The surface that this binder covered, on a bacterial acetyltransferase, was a stretch of β-sheet and the helix beside it, with hydrophobic side chains in the middle and positive charges around the rim. The binder was a helical miniprotein of 82 residues. All structures here were predicted, and each effect reflects a computed assessment of the interface, with nothing measured.

The target sequence: MRRARESDLTALLALEREFPGDRLSRRSFRHLLARAKADVWVCEEKGALLGNAIVLYRRGTRTARLYSLVVAASARGRGIGQSLVAHAERHAAAAGCEVMHLEVRSDNPGALALYAGRGYAVVGRAHGYYEDGADALRLKKRLARALGSAASTKHGPRYSTGPNAGERRYAHSR

The starting binder: MSKLSKKTERVLDELEKIMNELEEALKEKGEKRRKRLKKLRKKLKELKKSVDKEPPSKETVIAKAFIKNAEKQVEEAMKERQ

The two are predicted to dock like this:
Amino acid sequence: MRRARESDLTALLALEREFPGDRLSRRSFRHLLARAKADVWVCEEKGALLGNAIVLYRRGTRTARLYSLVVAASARGRGIGQSLVAHAERHAAAAGCEVMHLEVRSDNPGALALYAGRGYAVVGRAHGYYEDGADALRLKKRLARALGSAASTKHGPRYSTGPNAGERRYAHSR
Amino acid sequence: MSKLSKKTERVLDELEKIMNELEEALKEKGEKRRKRLKKLRKKLKELKKSVDKEPPSKETVIAKAFIKNAEKQVEEAMKERQ
Repeated sequence: MRRARESDLTALLALEREFPGDRLSRRSFRHLLARAKADVWVCEEKGALLGNAIVLYRRGTRTARLYSLVVAASARGRGIGQSLVAHAERHAAAAGCEVMHLEVRSDNPGALALYAGRGYAVVGRAHGYYEDGADALRLKKRLARALGSAASTKHGPRYSTGPNAGERRYAHSR
Repeated sequence: MSKLSKKTERVLDELEKIMNELEEALKEKGEKRRKRLKKLRKKLKELKKSVDKEPPSKETVIAKAFIKNAEKQVEEAMKERQ
């Protein structure tokens, strides 16, 4: 696992094309890679990206949001999704976050199984949350406190709080 | 379009209610807190029994896992003495 960099853009976009709907654009990825309040994690093997996870942080909170989780179809069944989530959780905890939140499609049993197995609890439901009218489950997990963690967290532009954030997209675990 | 059965959706709706009630119970102290937590434990036990009556499926496995996660949070809250 490592942080994504500008040279990963083409591979990140290729991963997005594997999933219909709610795709992140090149512009959105460039913005995320430049933000101090976002982590873009990649799983790389032999020069190929097997998946990515995007975590957003918000100034003045100890809450992280798992915004996107994508695993290449060719790499599924290898625990890549679980590894990306575990990595994101550890780094969010090391950054001082106490909670990880996410939204996930209620019609995605693979993603639901992943998050349930990671210890996430159901804390809400949003009707018609996605563009195609699918519902979301809102999931939450308390993060283990990292030994010797700093009191301050890394901060940057916060995730948009408005319903129409413009270029905001939700990617789905597959 | 939902791929979850109506029974599974009801289980998830009940879990949402239980987790909201847990947040409210954590605002209480002493006997009132303990009584509310015991009530939530009982609700989760009954919810698990209702899922156990269904034929095994991917949906029931997922539902049981979310119930287990909720049970762990209630038990952790029960261990905290005030």

In the starting model, the binder's first helix lay along the sheet, while its third helix reached the target's helix and the loop after it. Each variant was built on the baseline, the best design up to that point, and compared with it.

## K3M, L12Y, E16Q and F66V

With K3M, L12Y, E16Q and F66V, the binder's predicted hold on the target loosened drastically. The model could no longer place the binder reliably. Binder F66 had rested against target A116, Y120, V122 and L139, and valine would fill much less of that space. That was a plausible cause, but positions 12 and 16 also touched the target, so no single edit could be blamed.

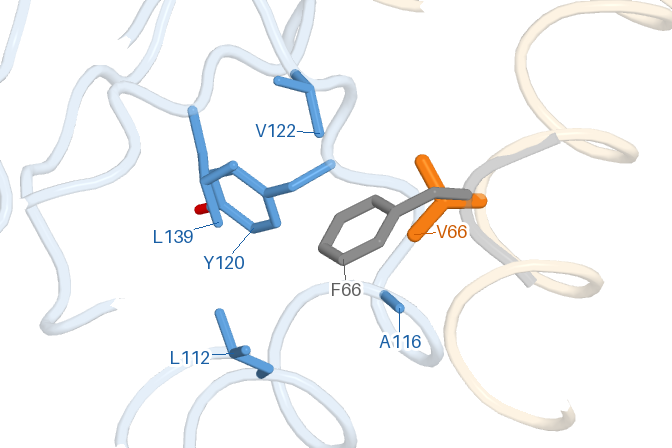
F66V overlaid on the earlier pose near target A116, Y120, V122 and L139, with the old side chain gray, the new one orange and target residues blue. In every panel, a dashed line is a polar contact in that particular model; the text follows the consensus of the predictions, so the two can differ.

## L12F

The L12F variant was predicted to bind more avidly than the baseline. On the first helix, leucine had reached only target L137, whereas phenylalanine spanned both L137 and V122. The broader ring probably covered this hydrophobic patch more fully. Binder L15 also came to rest on V122, although A65 eased away from target A116 and E9 drew near the like-charged target D135. L12F was carried forward.

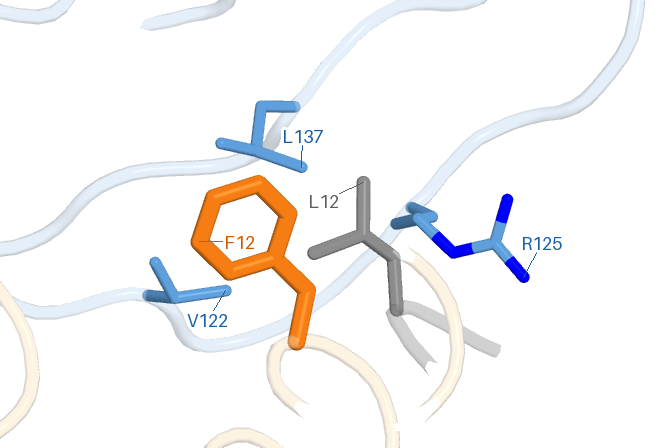
L12F with target V122, R125 and L137.

## E16A

In the E16A variant, predicted recognition of the target improved. The glutamate, one turn further along the helix, had lain against target V123 and G124 without forming a salt bridge. Alanine kept the V123 contact. A small, uncharged side chain may have sat more comfortably against the strand, and E16A joined the baseline.

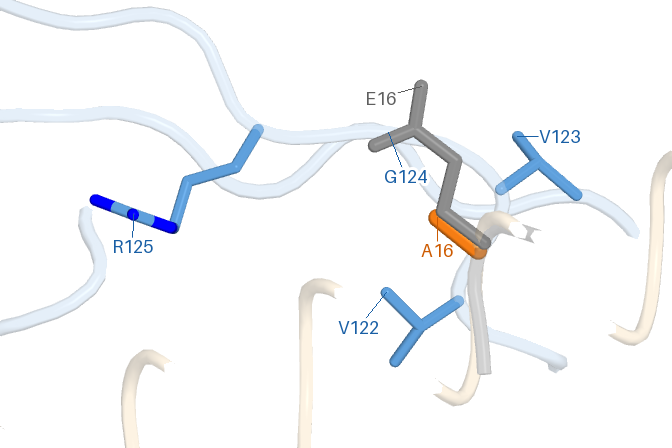
E16A beside the target strand from V122 to R125.

## A65G

A65G seemed to leave predicted affinity intact. This third-helix alanine now only grazed target A116, and glycine did the same, so its methyl group apparently contributed little. The baseline kept alanine.

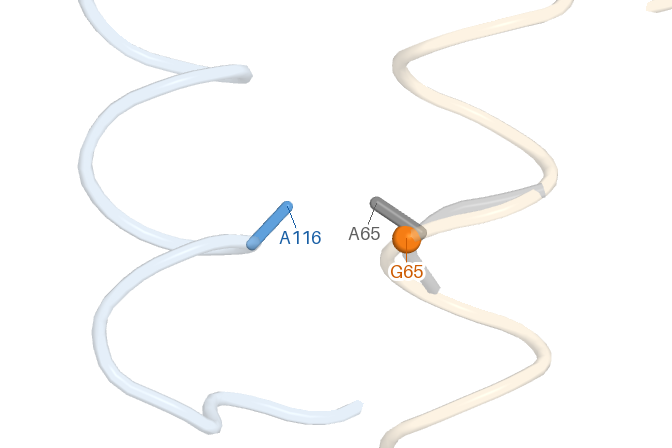
A65G opposite target A116.

## F12V, L26D, F66L and N69Y

With F12V, L26D, F66L and N69Y, the modelled grip weakened sharply. The binder shifted on the target. V12 merely brushed the hydrophobic patch, and L66 retained only V122 among the former partners of F66. Binder N69 had hydrogen-bonded to the backbone of target A116 and Y120; tyrosine lost those bonds and leaned on A116, G117 and G119. A new salt bridge from D26 to target R142 did not compensate, and the individual losses could not be weighed separately.

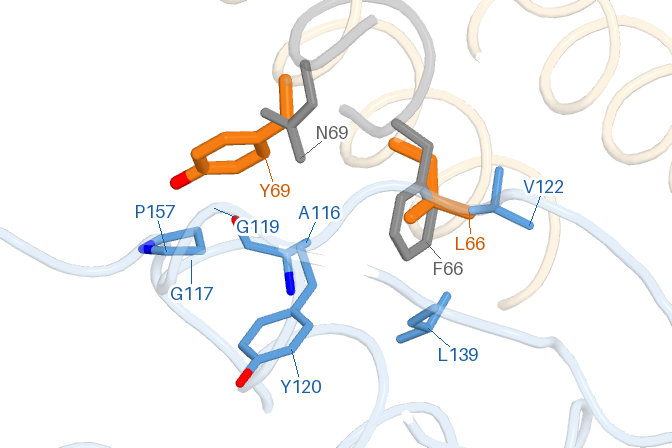
N69Y and F66L with target A116, G117, G119, Y120, V122 and L139.

## M1P, E23R, I62D and N69Y

The variant combining M1P, E23R, I62D and N69Y was expected to bind far less avidly than the baseline. No trustworthy pose emerged, so any explanation rested on the earlier contacts. E23R put a positive charge where glutamate had paired with target K140. I62D put a carboxylate where isoleucine had nestled against target P109, L112 and A113. N69Y again removed the hydrogen-bonding amide. Any of these could have mattered, while M1 had made only slight contact.

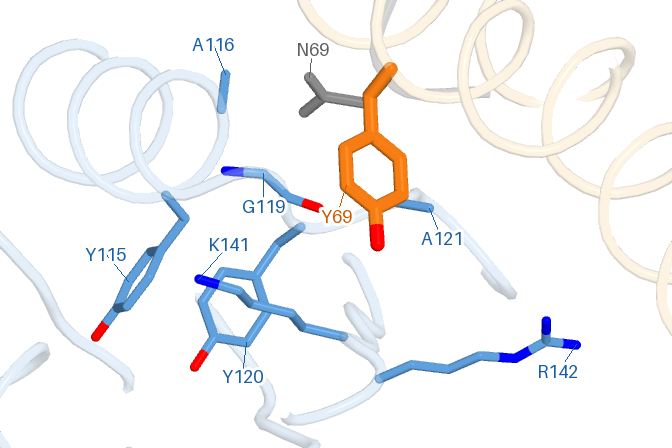
N69Y overlaid on the earlier pose near target A116, G119 and Y120.

## E9N

In the E9N variant, computed recognition was about equal to the baseline's. Asparagine stayed against target R125 and removed the negative charge near target D135. Relieving that apparent repulsion brought no clear gain, and the edit was not adopted here.

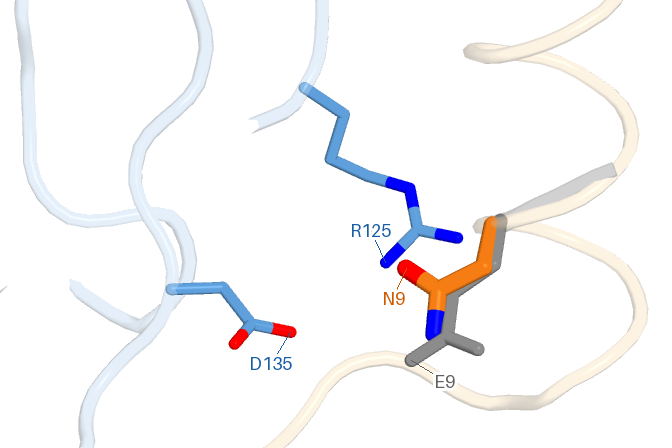
E9N with target R125 and D135.

## L26E

L26E appeared to leave modelled affinity as it was. Leucine, far along the first helix, had scarcely reached target R142, and glutamate formed a salt bridge with it. Exposed charge pairs often yield little because water already solvates both partners well, which may explain the result. Leucine stayed.

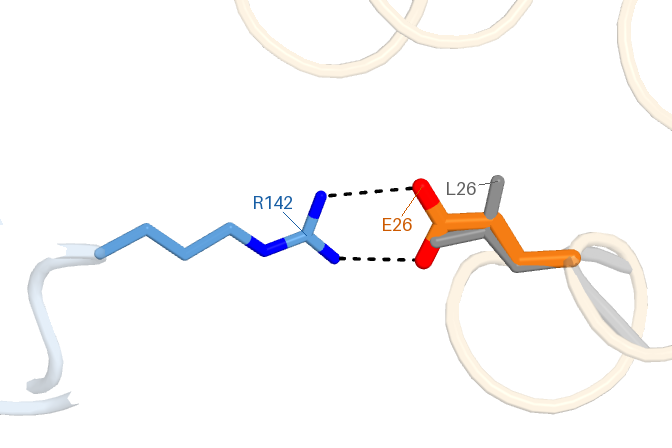
L26E facing target R142.

## S2G

With S2G, the predicted hold was essentially unchanged. Serine, in the binder's N-terminal loop, had skimmed target D107, and glycine skimmed both S106 and D107. Neither made a firm contact, and the baseline stood.

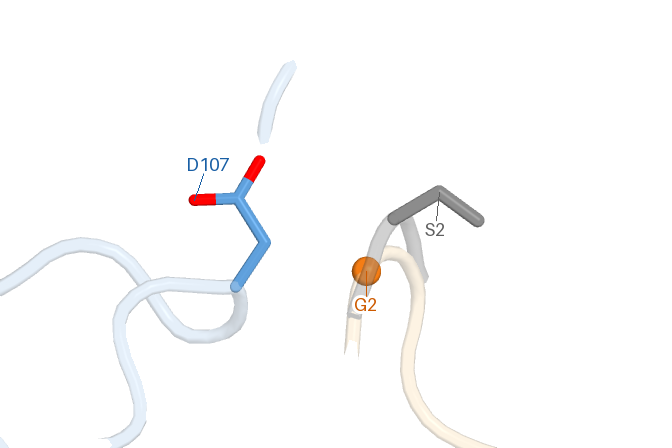
S2G near target D107.

## A16G

The A16G variant was predicted to bind about as well as the baseline. Alanine's contact with target V123 gave way to glancing ones with V122, V123 and G124, while binder K58 settled against target P109. Smallness seemed to matter more here than the methyl group itself. Alanine was retained.

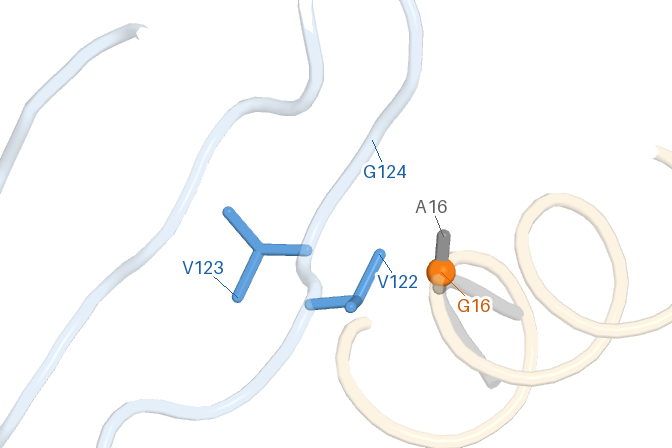
A16G over target V122, V123 and G124.

## L4V

In the L4V variant, predicted recognition matched the baseline's. Leucine in the N-terminal loop had rested on target S106, which the shorter valine hardly reached. That peripheral contact could apparently be weakened at little cost. The edit was set aside.

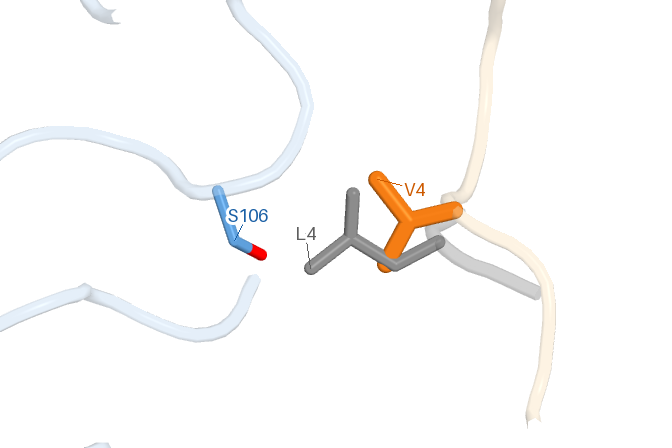
L4V beside target S106.

## M19V

M19V seemed to preserve computed affinity. Methionine had stretched across target A121 and V123, and valine kept only A121. Meanwhile, binder N20 gained a hydrogen bond to the V123 backbone and E9 a salt bridge with target R125, perhaps offsetting the loss. Methionine remained.

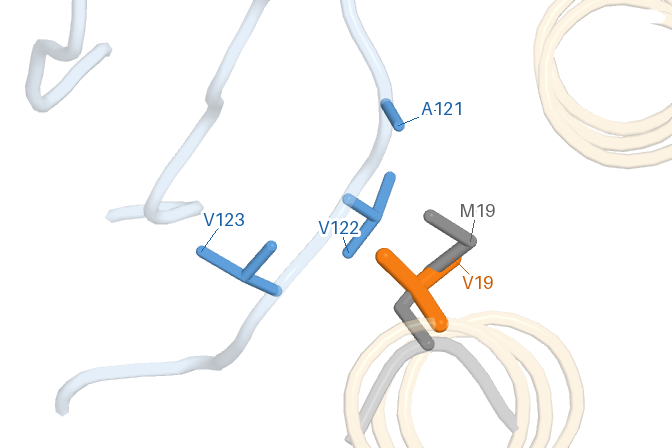
M19V with target A121, V122 and V123.

## A16F

With A16F, the binder's predicted hold loosened. The ring lay on target V123 and G124, much as the original glutamate had, and binder E9 gained a salt bridge with target R125. Those added contacts did not explain the decline. Since alanine and glycine both fared better, the likeliest reading was that bulk here hindered the helix from seating against the strand. The baseline kept A16.

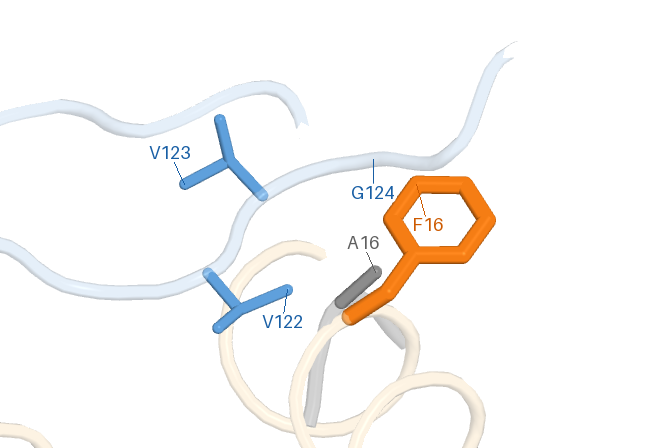
A16F against target V122, V123 and G124.

## S2G, L4P, E9N and Q73N

The variant carrying S2G, L4P, E9N and Q73N was expected to bind more avidly than the baseline. G2 skimmed target S106 and D107, P4 kept leucine's contact with S106, and N9 lay on R125 without a charge near D135. On the third helix, N73 brushed only target A121, where glutamine had also brushed G119.

These modest differences did not account for the gain. S2G and E9N had each been neutral alone, and the other two were never tried singly. Proline might have stiffened the loop, but the credit belonged to the combination, and all four edits were carried forward.

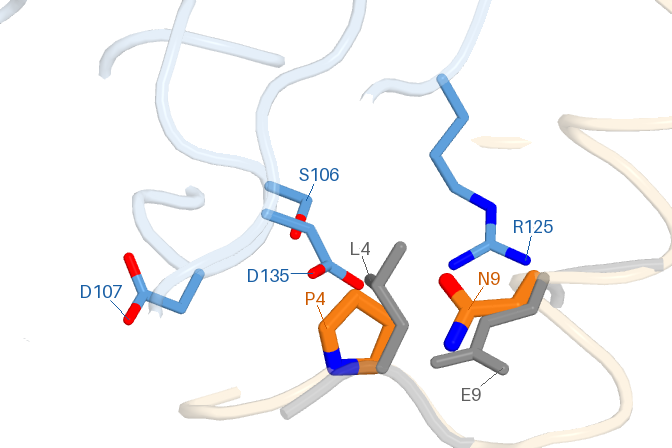
E9N and L4P with target S106, D107, R125 and D135.

## D13T

In the D13T variant, modelled recognition was on a par with the new baseline's. On the first helix, aspartate's salt bridge with target R125 became a hydrogen bond from threonine, and binder F12 gained contact with the same arginine. A neutral polar partner apparently served as well as a charged one. Aspartate stayed.

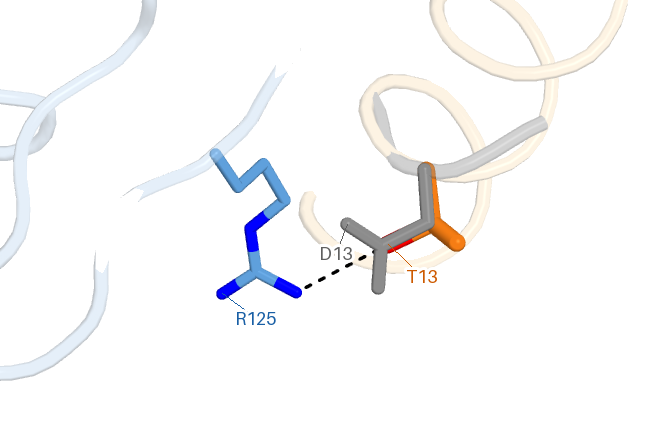
D13T with target R125.

## R34I

R34I seemed to have no real effect on predicted affinity. The position lay on the binder's second helix, and neither side chain engaged the target consistently. The edit was not kept.

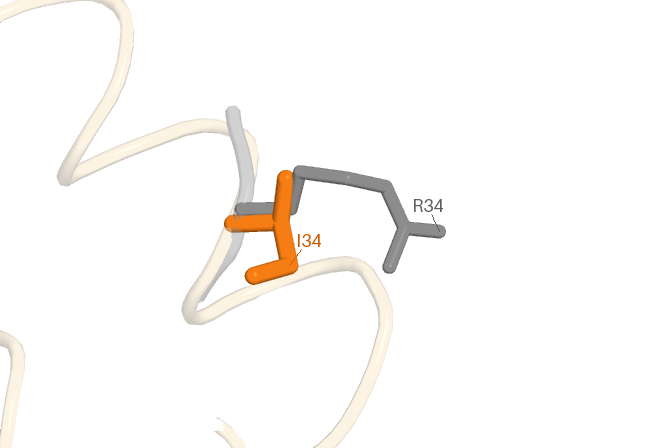
R34I, with no target residue close enough to be drawn.

## L15D

With L15D, the computed hold stayed about the same. This first-helix leucine had lain against target V122, whereas aspartate only grazed it. A charge beside a hydrophobic patch might seem costly, but the position was probably peripheral enough to tolerate one. Leucine was retained.

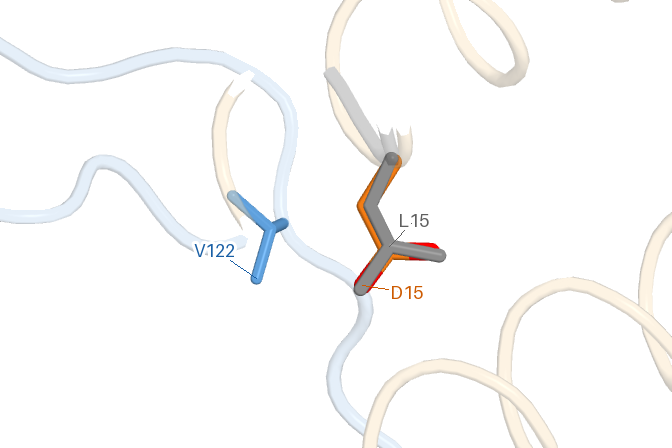
L15D near target V122.

## What the predictions favored

The best design carried S2G, L4P, E9N, L12F, E16A and Q73N, and its confidently modelled interface was predicted to be far better than the starting one.

Its sequence: MGKPSKKTNRVFDELAKIMNELEEALKEKGEKRRKRLKKLRKKLKELKKSVDKEPPSKETVIAKAFIKNAEKNVEEAMKERQ

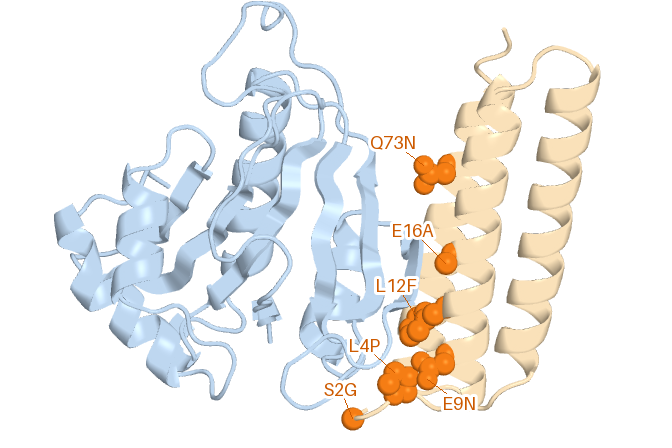
The final complex, with the target pale blue, the binder pale orange and side chains that differ from the start as orange spheres.

On the binder's first helix, the predictions favored a broad hydrophobic ring at position 12, covering target V122 and L137, and a small residue at position 16, facing V123 and G124. These two preferences had the clearest support, because single edits established them.

On the third helix, the best design kept hydrophobic I62 against the target's helix, aromatic F66 among target A116, Y120, V122 and L139, and the N69 amide bonded to the target's backbone. Every variant that altered any of them fared far worse, though always with other edits present, so their individual importance remained an inference.

At the rim, binder D13, E23 and E76 paired with target R125, K140 and R142. Yet adding a salt bridge at position 26 or giving one up at position 13 changed little, and positions 15 and 19 also tolerated substitution.

Overall, the predictions favored covering the hydrophobic center, preserving the backbone hydrogen bonds and placing acidic or polar side chains around the edge. They argued against bulk at position 16 and, less conclusively, against shrinking positions 12 or 66, charging position 62, replacing N69 with a ring, or setting a positive charge opposite target K140.